A minibinder against a UspA domain-containing protein from Aeromicrobium

The binder covers a largely hydrophobic surface of this UspA domain-containing protein, made up of its last strand, the preceding helix and a loop bearing positive charges.

Target sequence: MTIAVAYRPDEFGRAALEWAAEHATTVDESIIVINISRGEPRLDAGFARGRDIQDMTEGLQSKGVSIEVRQTVGDNVSEAVLFEAEQAGATMIVVGIRRRSPVGKMLMGSVAQSILLDASVPVVAVKP

Starting binder, 64 residues: MYIFFPKELDDVLVAITIKPDGRIEVEIYDRDLNPLDPSDFDIDIDDEAGTATVDGVVFDLSSL

Predicted starting complex, target first:
Amino acid sequence: MTIAVAYRPDEFGRAALEWAAEHATTVDESIIVINISRGEPRLDAGFARGRDIQDMTEGLQSKGVSIEVRQTVGDNVSEAVLFEAEQAGATMIVVGIRRRSPVGKMLMGSVAQSILLDASVPVVAVKP
Amino acid sequence: MYIFFPKELDDVLVAITIKPDGRIEVEIYDRDLNPLDPSDFDIDIDDEAGTATVDGVVFDLSSL
Repeated sequence: MTIAVAYRPDEFGRAALEWAAEHATTVDESIIVINISRGEPRLDAGFARGRDIQDMTEGLQSKGVSIEVRQTVGDNVSEAVLFEAEQAGATMIVVGIRRRSPVGKMLMGSVAQSILLDASVPVVAVKP
Repeated sequence: MYIFFPKELDDVLVAITIKPDGRIEVEIYDRDLNPLDPSDFDIDIDDEAGTATVDGVVFDLSSL
């Protein structure tokens, strides 16, 4: 079975990937890391540099984690993440979240919220 | 961490938390991610089976 990670090169994306890697090791499952840019990858801080994401995945592969990376461009990031997760046959999507407000509202980026609301599989939300 | 299950109950999101001791807690949110009062729902938690039932809908964590 495949775990999809909605990845950004920030603390939230890293937290999601770290959780997925630990969970995948425990249950012997595969990971697909999905990283989407809206249009100009060189100018998009949310788009990981290829060397950095390759180094990260090689590190996990050396520990026995089956992991694949999908970096692509999409006008609607959350829709692209959901599409790529479905194409990979993912049974779970992992996202990073920020915190809760004083009244208990879940706080997360608009992309993560859209993924959560529109996913057809369980979404695991983790804090850094 | 939180596990959000898709669909199932109209206009609400069911989120399940697993505590360090393995116990399950259920939280319910509206679509804007505001928390709802759990006393408005019929909730039954079976920590040993790894399931939660909310208004007759079963959420099974063992299937994840």

All structures and binding effects described here come from computation, not experiment. Each step makes one or two swaps in the template, the best binder so far, and swaps carry forward only where stated.

Step 1. Leucine goes in place of Pro6, which touches target Ser120, Val121 and Pro122, and tryptophan in place of Leu64, which touches target Met92 and Pro122. With both swaps, the binder is expected to bind less tightly. Leu6 meets target Leu117 instead, while Trp64 adds target Val124. Either the lost proline or the added bulk could be responsible.

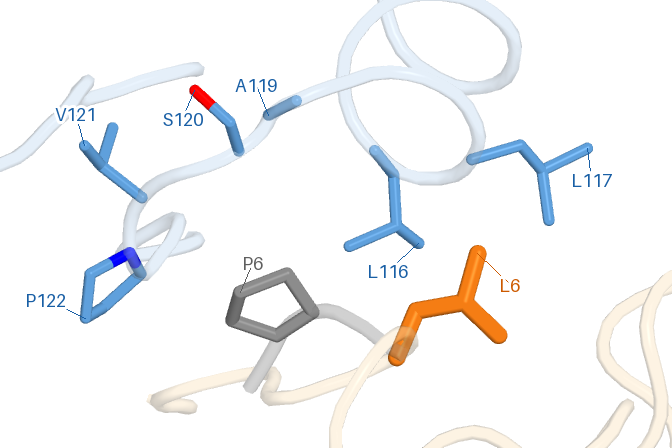
Leucine (orange) in place of Pro6 (gray), with target residues in blue, including Leu117, Ser120 and Pro122. Here and below, any dashes link polar atoms that lie close in one sampled model; the text goes by what most predictions agree on, which may be fewer bonds.

Step 2. Tyrosine goes in place of Pro6, again beside target Ser120 to Pro122. This swap is predicted to weaken binding. Tyr6 keeps only target Pro122, and the contacts of binder Met1 and Tyr2 rearrange. Proline's rigid ring may help position the binder's first strand.

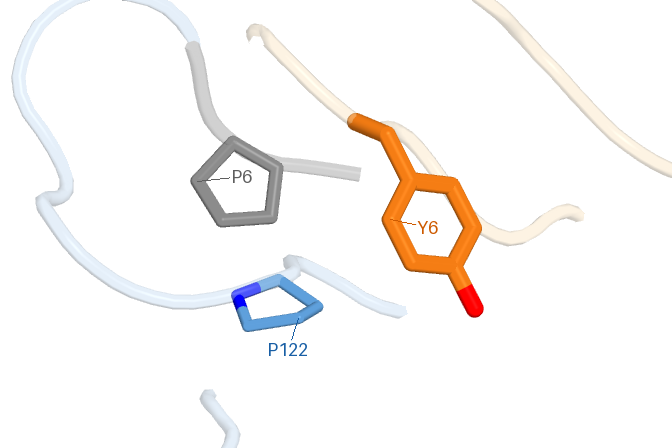
Tyrosine in place of Pro6 near target Pro122, with the old binder laid onto the new pose.

Step 3. Isoleucine goes in place of Pro6, against the same target stretch. The modelled binder now binds far less readily. Ile6 finds no lasting contact, the binder shifts, and its Tyr2 loses a backbone hydrogen bond to target Ala125. This loop seems to need proline's shape more than hydrophobic bulk.

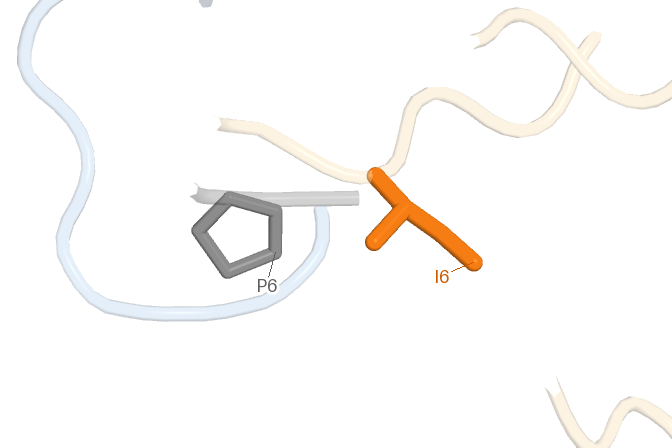
Isoleucine in place of Pro6, with the old binder laid onto the new pose.

Step 4. Leucine goes in place of Lys19, which has no stable target contact, and asparagine in place of Asp32, whose backbone hydrogen-bonds to target Lys105. With these swaps, the computed complex seems just as tightly bound. Leu19 stays off the interface and Asn32 keeps the bond, presumably because it uses the backbone.

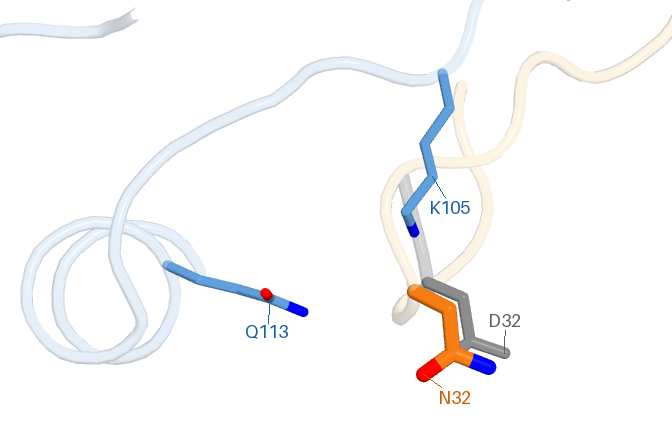
Asparagine in place of Asp32, near target Lys105 and Gln113.

Step 5. Leucine goes in place of Pro35, which rests on target Gly104, and methionine in place of Leu64, which meets target Met92 and Pro122. The variant is predicted to bind more strongly than the template, and replaces it. Leu35 adds a backbone hydrogen bond with target Gly104, Met64 keeps target Pro122, and binder Lys7 bonds to the backbone of target Asp118. Leucine has the amide hydrogen that proline lacks, which may help, though neither swap is tested alone.

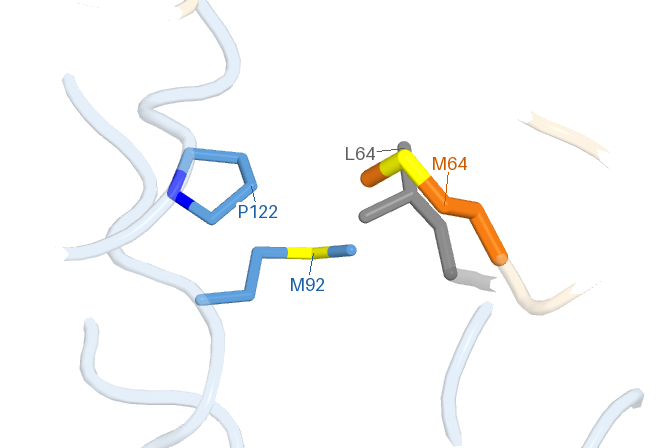
Methionine in place of Leu64, near target Met92 and Pro122.

Step 6. Alanine goes in place of Ser39 and lysine in place of Ser63; neither serine steadily touches the target. All told, the variant is predicted to bind no differently. The new residues also lack lasting contacts, which probably explains the result.

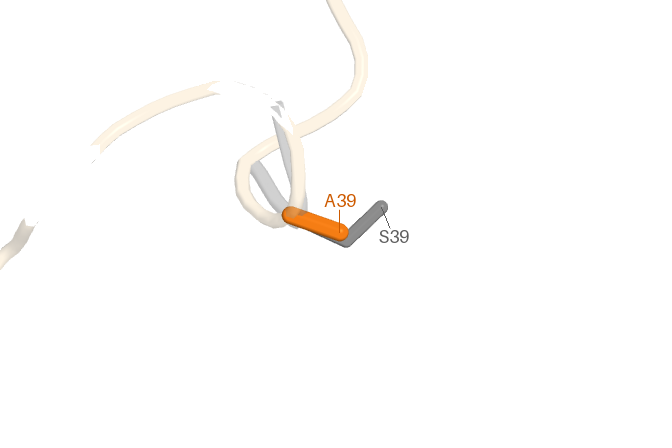
Alanine in place of binder Ser39.

Step 7. Valine goes in place of both Ile3, which grazes target Pro122 to Val124, and Arg31, which lies against target Leu117. With two new valines, the binder is expected to bind less tightly. It shifts, with Val3 meeting target Leu116 and pairing with the backbone of target Val123, while Val31 keeps target Leu117. Contacts are both gained and lost, leaving no clear explanation.

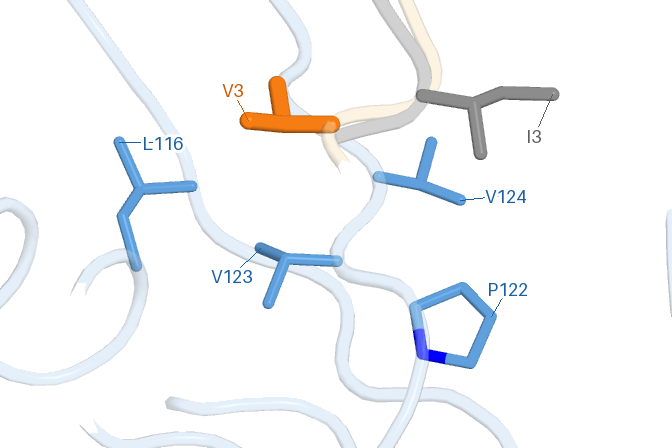
Valine in place of Ile3, near target Leu116 and Pro122 to Val124.

Step 8. Asparagine goes in place of Phe5, which touches target Pro122, and phenylalanine in place of Tyr29, which hydrogen-bonds to target Arg100 and touches target Met106. The pair strengthens predicted binding and is carried forward. Asn5 bonds to the backbone of target Leu117, and Phe29 lies against target Arg100 and Met106. The binder's first strand slips by one residue, so its Met1 and Ile3 pair with target Ala125 and Val123. The new side chains may suit this alignment, but their effects cannot be separated.

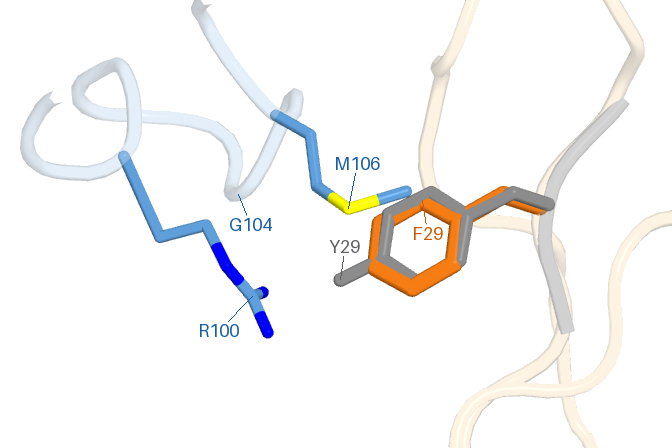
Phenylalanine in place of Tyr29, near target Arg100, Gly104 and Met106.

Step 9. Lysine goes in place of Glu27, which forms a salt bridge with target Arg100, and tryptophan in place of Asp32, whose backbone bonds to target Lys105. The modelled binder now binds less readily. Both interactions disappear, and Trp32 only brushes target Lys105 and Gln113. These losses, perhaps with repulsion between lysine and arginine, are the likely cause.

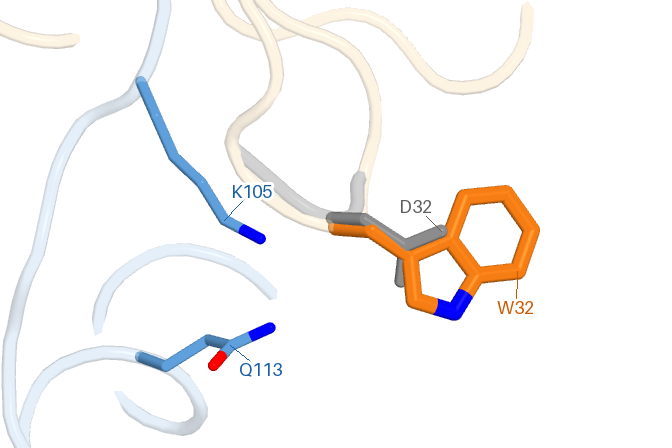
Tryptophan in place of Asp32, near target Lys105 and Gln113.

Step 10. Tyrosine goes in place of Leu33, which touches target Met106, Met108 and Gln113 and shares a backbone hydrogen bond with the first. With tyrosine, the computed complex seems about as tightly bound. Tyr33 also reaches target Leu116 and Leu117 and bonds to the backbone of target Gln113, while binder Leu13 loses target Leu116. The cost of burying a hydroxyl may offset the extra packing.

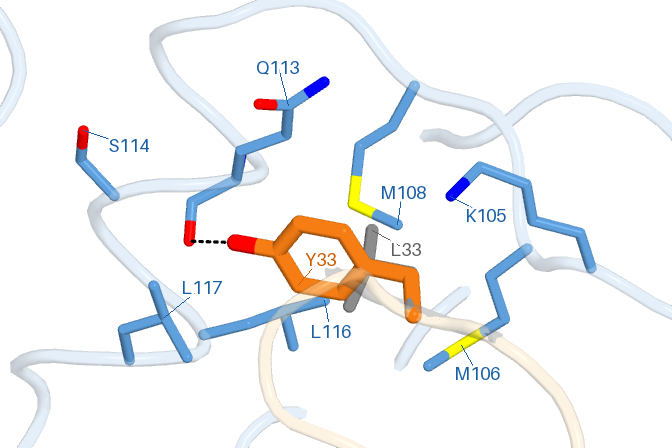
Tyrosine in place of Leu33, near target Met106, Met108, Gln113, Leu116 and Leu117.

Step 11. Valine goes in place of Leu33, amid target Met106, Met108 and Gln113. This variant is expected to show weaker binding than the template. Val33 keeps the backbone bond but loses target Met108, and binder Leu13 loses target Leu116. Valine is probably too short for the site.

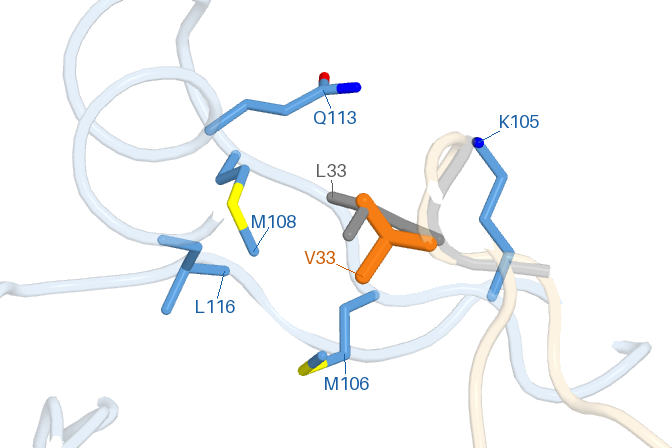
Valine in place of Leu33, near target Met106, Met108 and Gln113.

Step 12. Leucine goes in place of Ile3, which now touches target Met106 and Leu116, and aspartate in place of Asn5, which bonds to the backbone of target Leu117. All told, the variant is predicted to bind far more weakly. Leu3 retains its packing and strand pairing, but Asp5 loses the bond. Aspartate cannot donate a hydrogen bond to a backbone carbonyl, a plausible cause, although leucine's different shape may also matter.

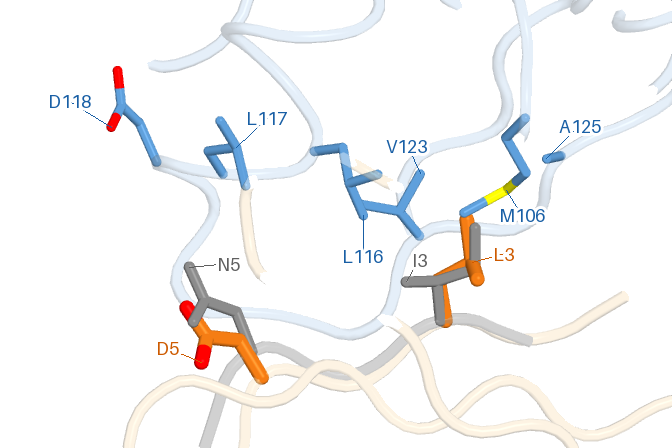
Leucine in place of Ile3 and aspartate in place of Asn5, near target Met106, Leu116, Leu117, Asp118 and Val123.

Step 13. Methionine goes in place of Asn34, which hydrogen-bonds to target Lys105. With methionine, the binder is expected to bind about as tightly. Met34 leans on that lysine instead, and binder Leu35 loses target Gly104. The new packing may compensate for the losses.

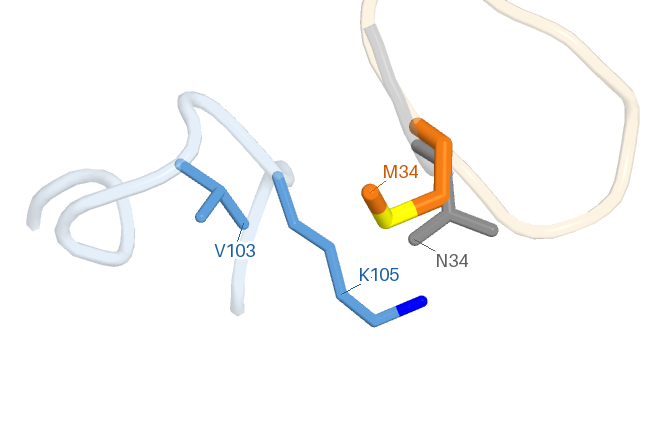
Methionine in place of Asn34, near target Val103 and Lys105.

Step 14. Phenylalanine goes in place of Leu33, which contacts target Met106, Met108 and Gln113. The swap strengthens predicted binding and joins the template. Phe33 keeps those contacts and takes over target Leu116 and Leu117 from binder Leu13. It apparently fills this hydrophobic site as tyrosine does, with no hydroxyl to bury.

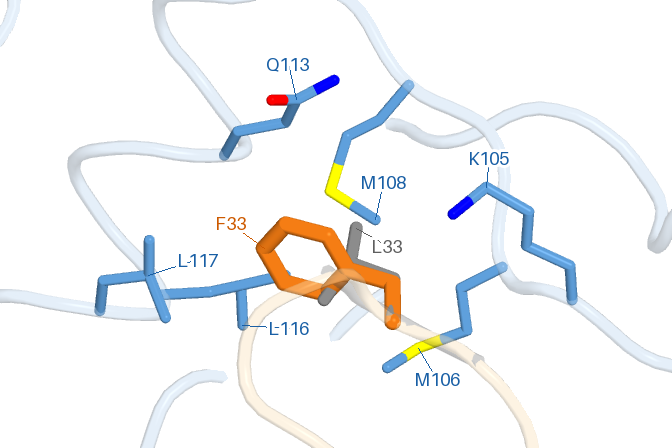
Phenylalanine in place of Leu33, near target Met106, Met108, Gln113, Leu116 and Leu117.

Step 15. Glutamine goes in place of Phe4, which rests on target Pro122, and glycine in place of Met64, which now touches target Met92 and Pro122. The modelled binder binds far less readily. Gln4 still meets target Pro122, but Gly64 makes no lasting contact. Both swaps remove hydrophobic cover from this patch, so either or both may be responsible.

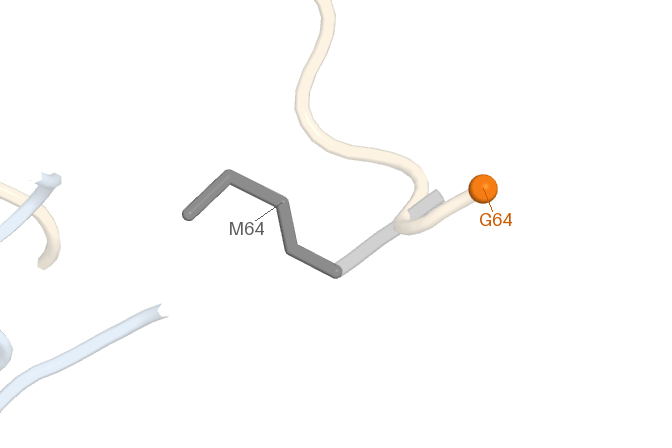
Glycine in place of Met64, with the old binder laid onto the new pose.

Step 16. Aspartate goes in place of Asn34, the hydrogen-bond partner of target Lys105. With aspartate, the computed complex seems about as tightly bound. Asp34 forms a salt bridge with that lysine, perhaps gaining little because water competes for both charges.

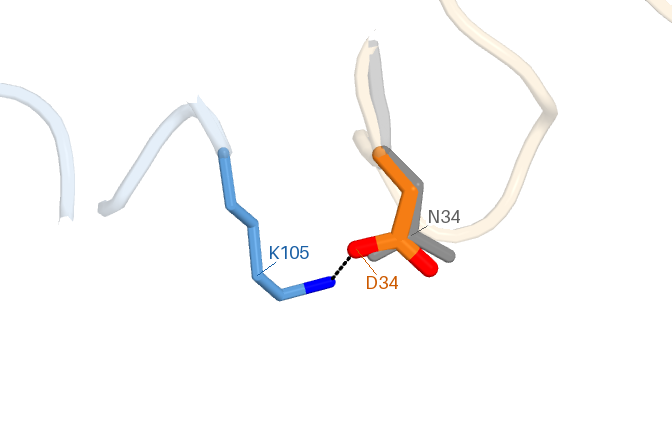
Aspartate in place of Asn34, near target Lys105.

The best design is the template from step 14, carrying the new Asn5, Phe29, Phe33, Leu35 and Met64. It is predicted to bind far better than the starting binder, with a confidently modelled interface.

Final sequence: MYIFNPKELDDVLVAITIKPDGRIEVEIFDRDFNLLDPSDFDIDIDDEAGTATVDGVVFDLSSM

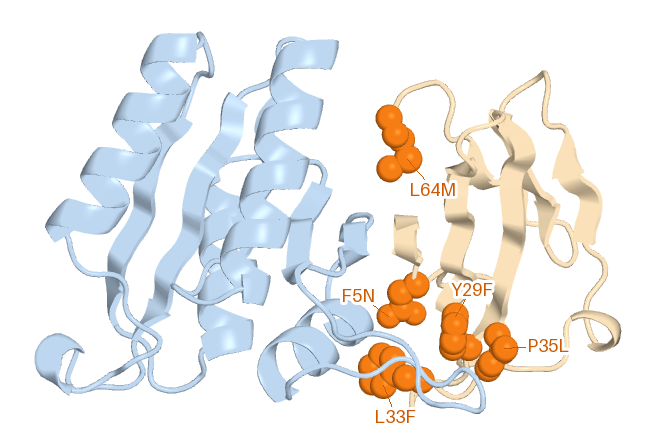
The final complex, with the target pale blue, the binder pale orange and the changed side chains as orange spheres.

The predictions favor a binder strand paired with the target's last strand, with Met1 and Ile3 bonding to target Ala125 and Val123 and covering target Met106 and Leu116. They also favor phenylalanine at binder position 33, between the target's loop methionines and helix leucines. A hydrogen-bond donor at binder position 5 with phenylalanine at 29, and leucine at 35 with methionine at 64, are supported only as pairs.

The favored design keeps proline at 6, an acid at 27 facing target Arg100, and hydrophobic side chains at 4 and 64 over target Pro122. Binder positions 19, 34, 39 and 63 tolerate the swaps tried. The predictions argue against replacing Pro6 or shrinking residue 33 and, on the evidence of paired swaps, against aspartate at 5, a positive charge at 27 and stripping the hydrophobic side chains from 4 and 64.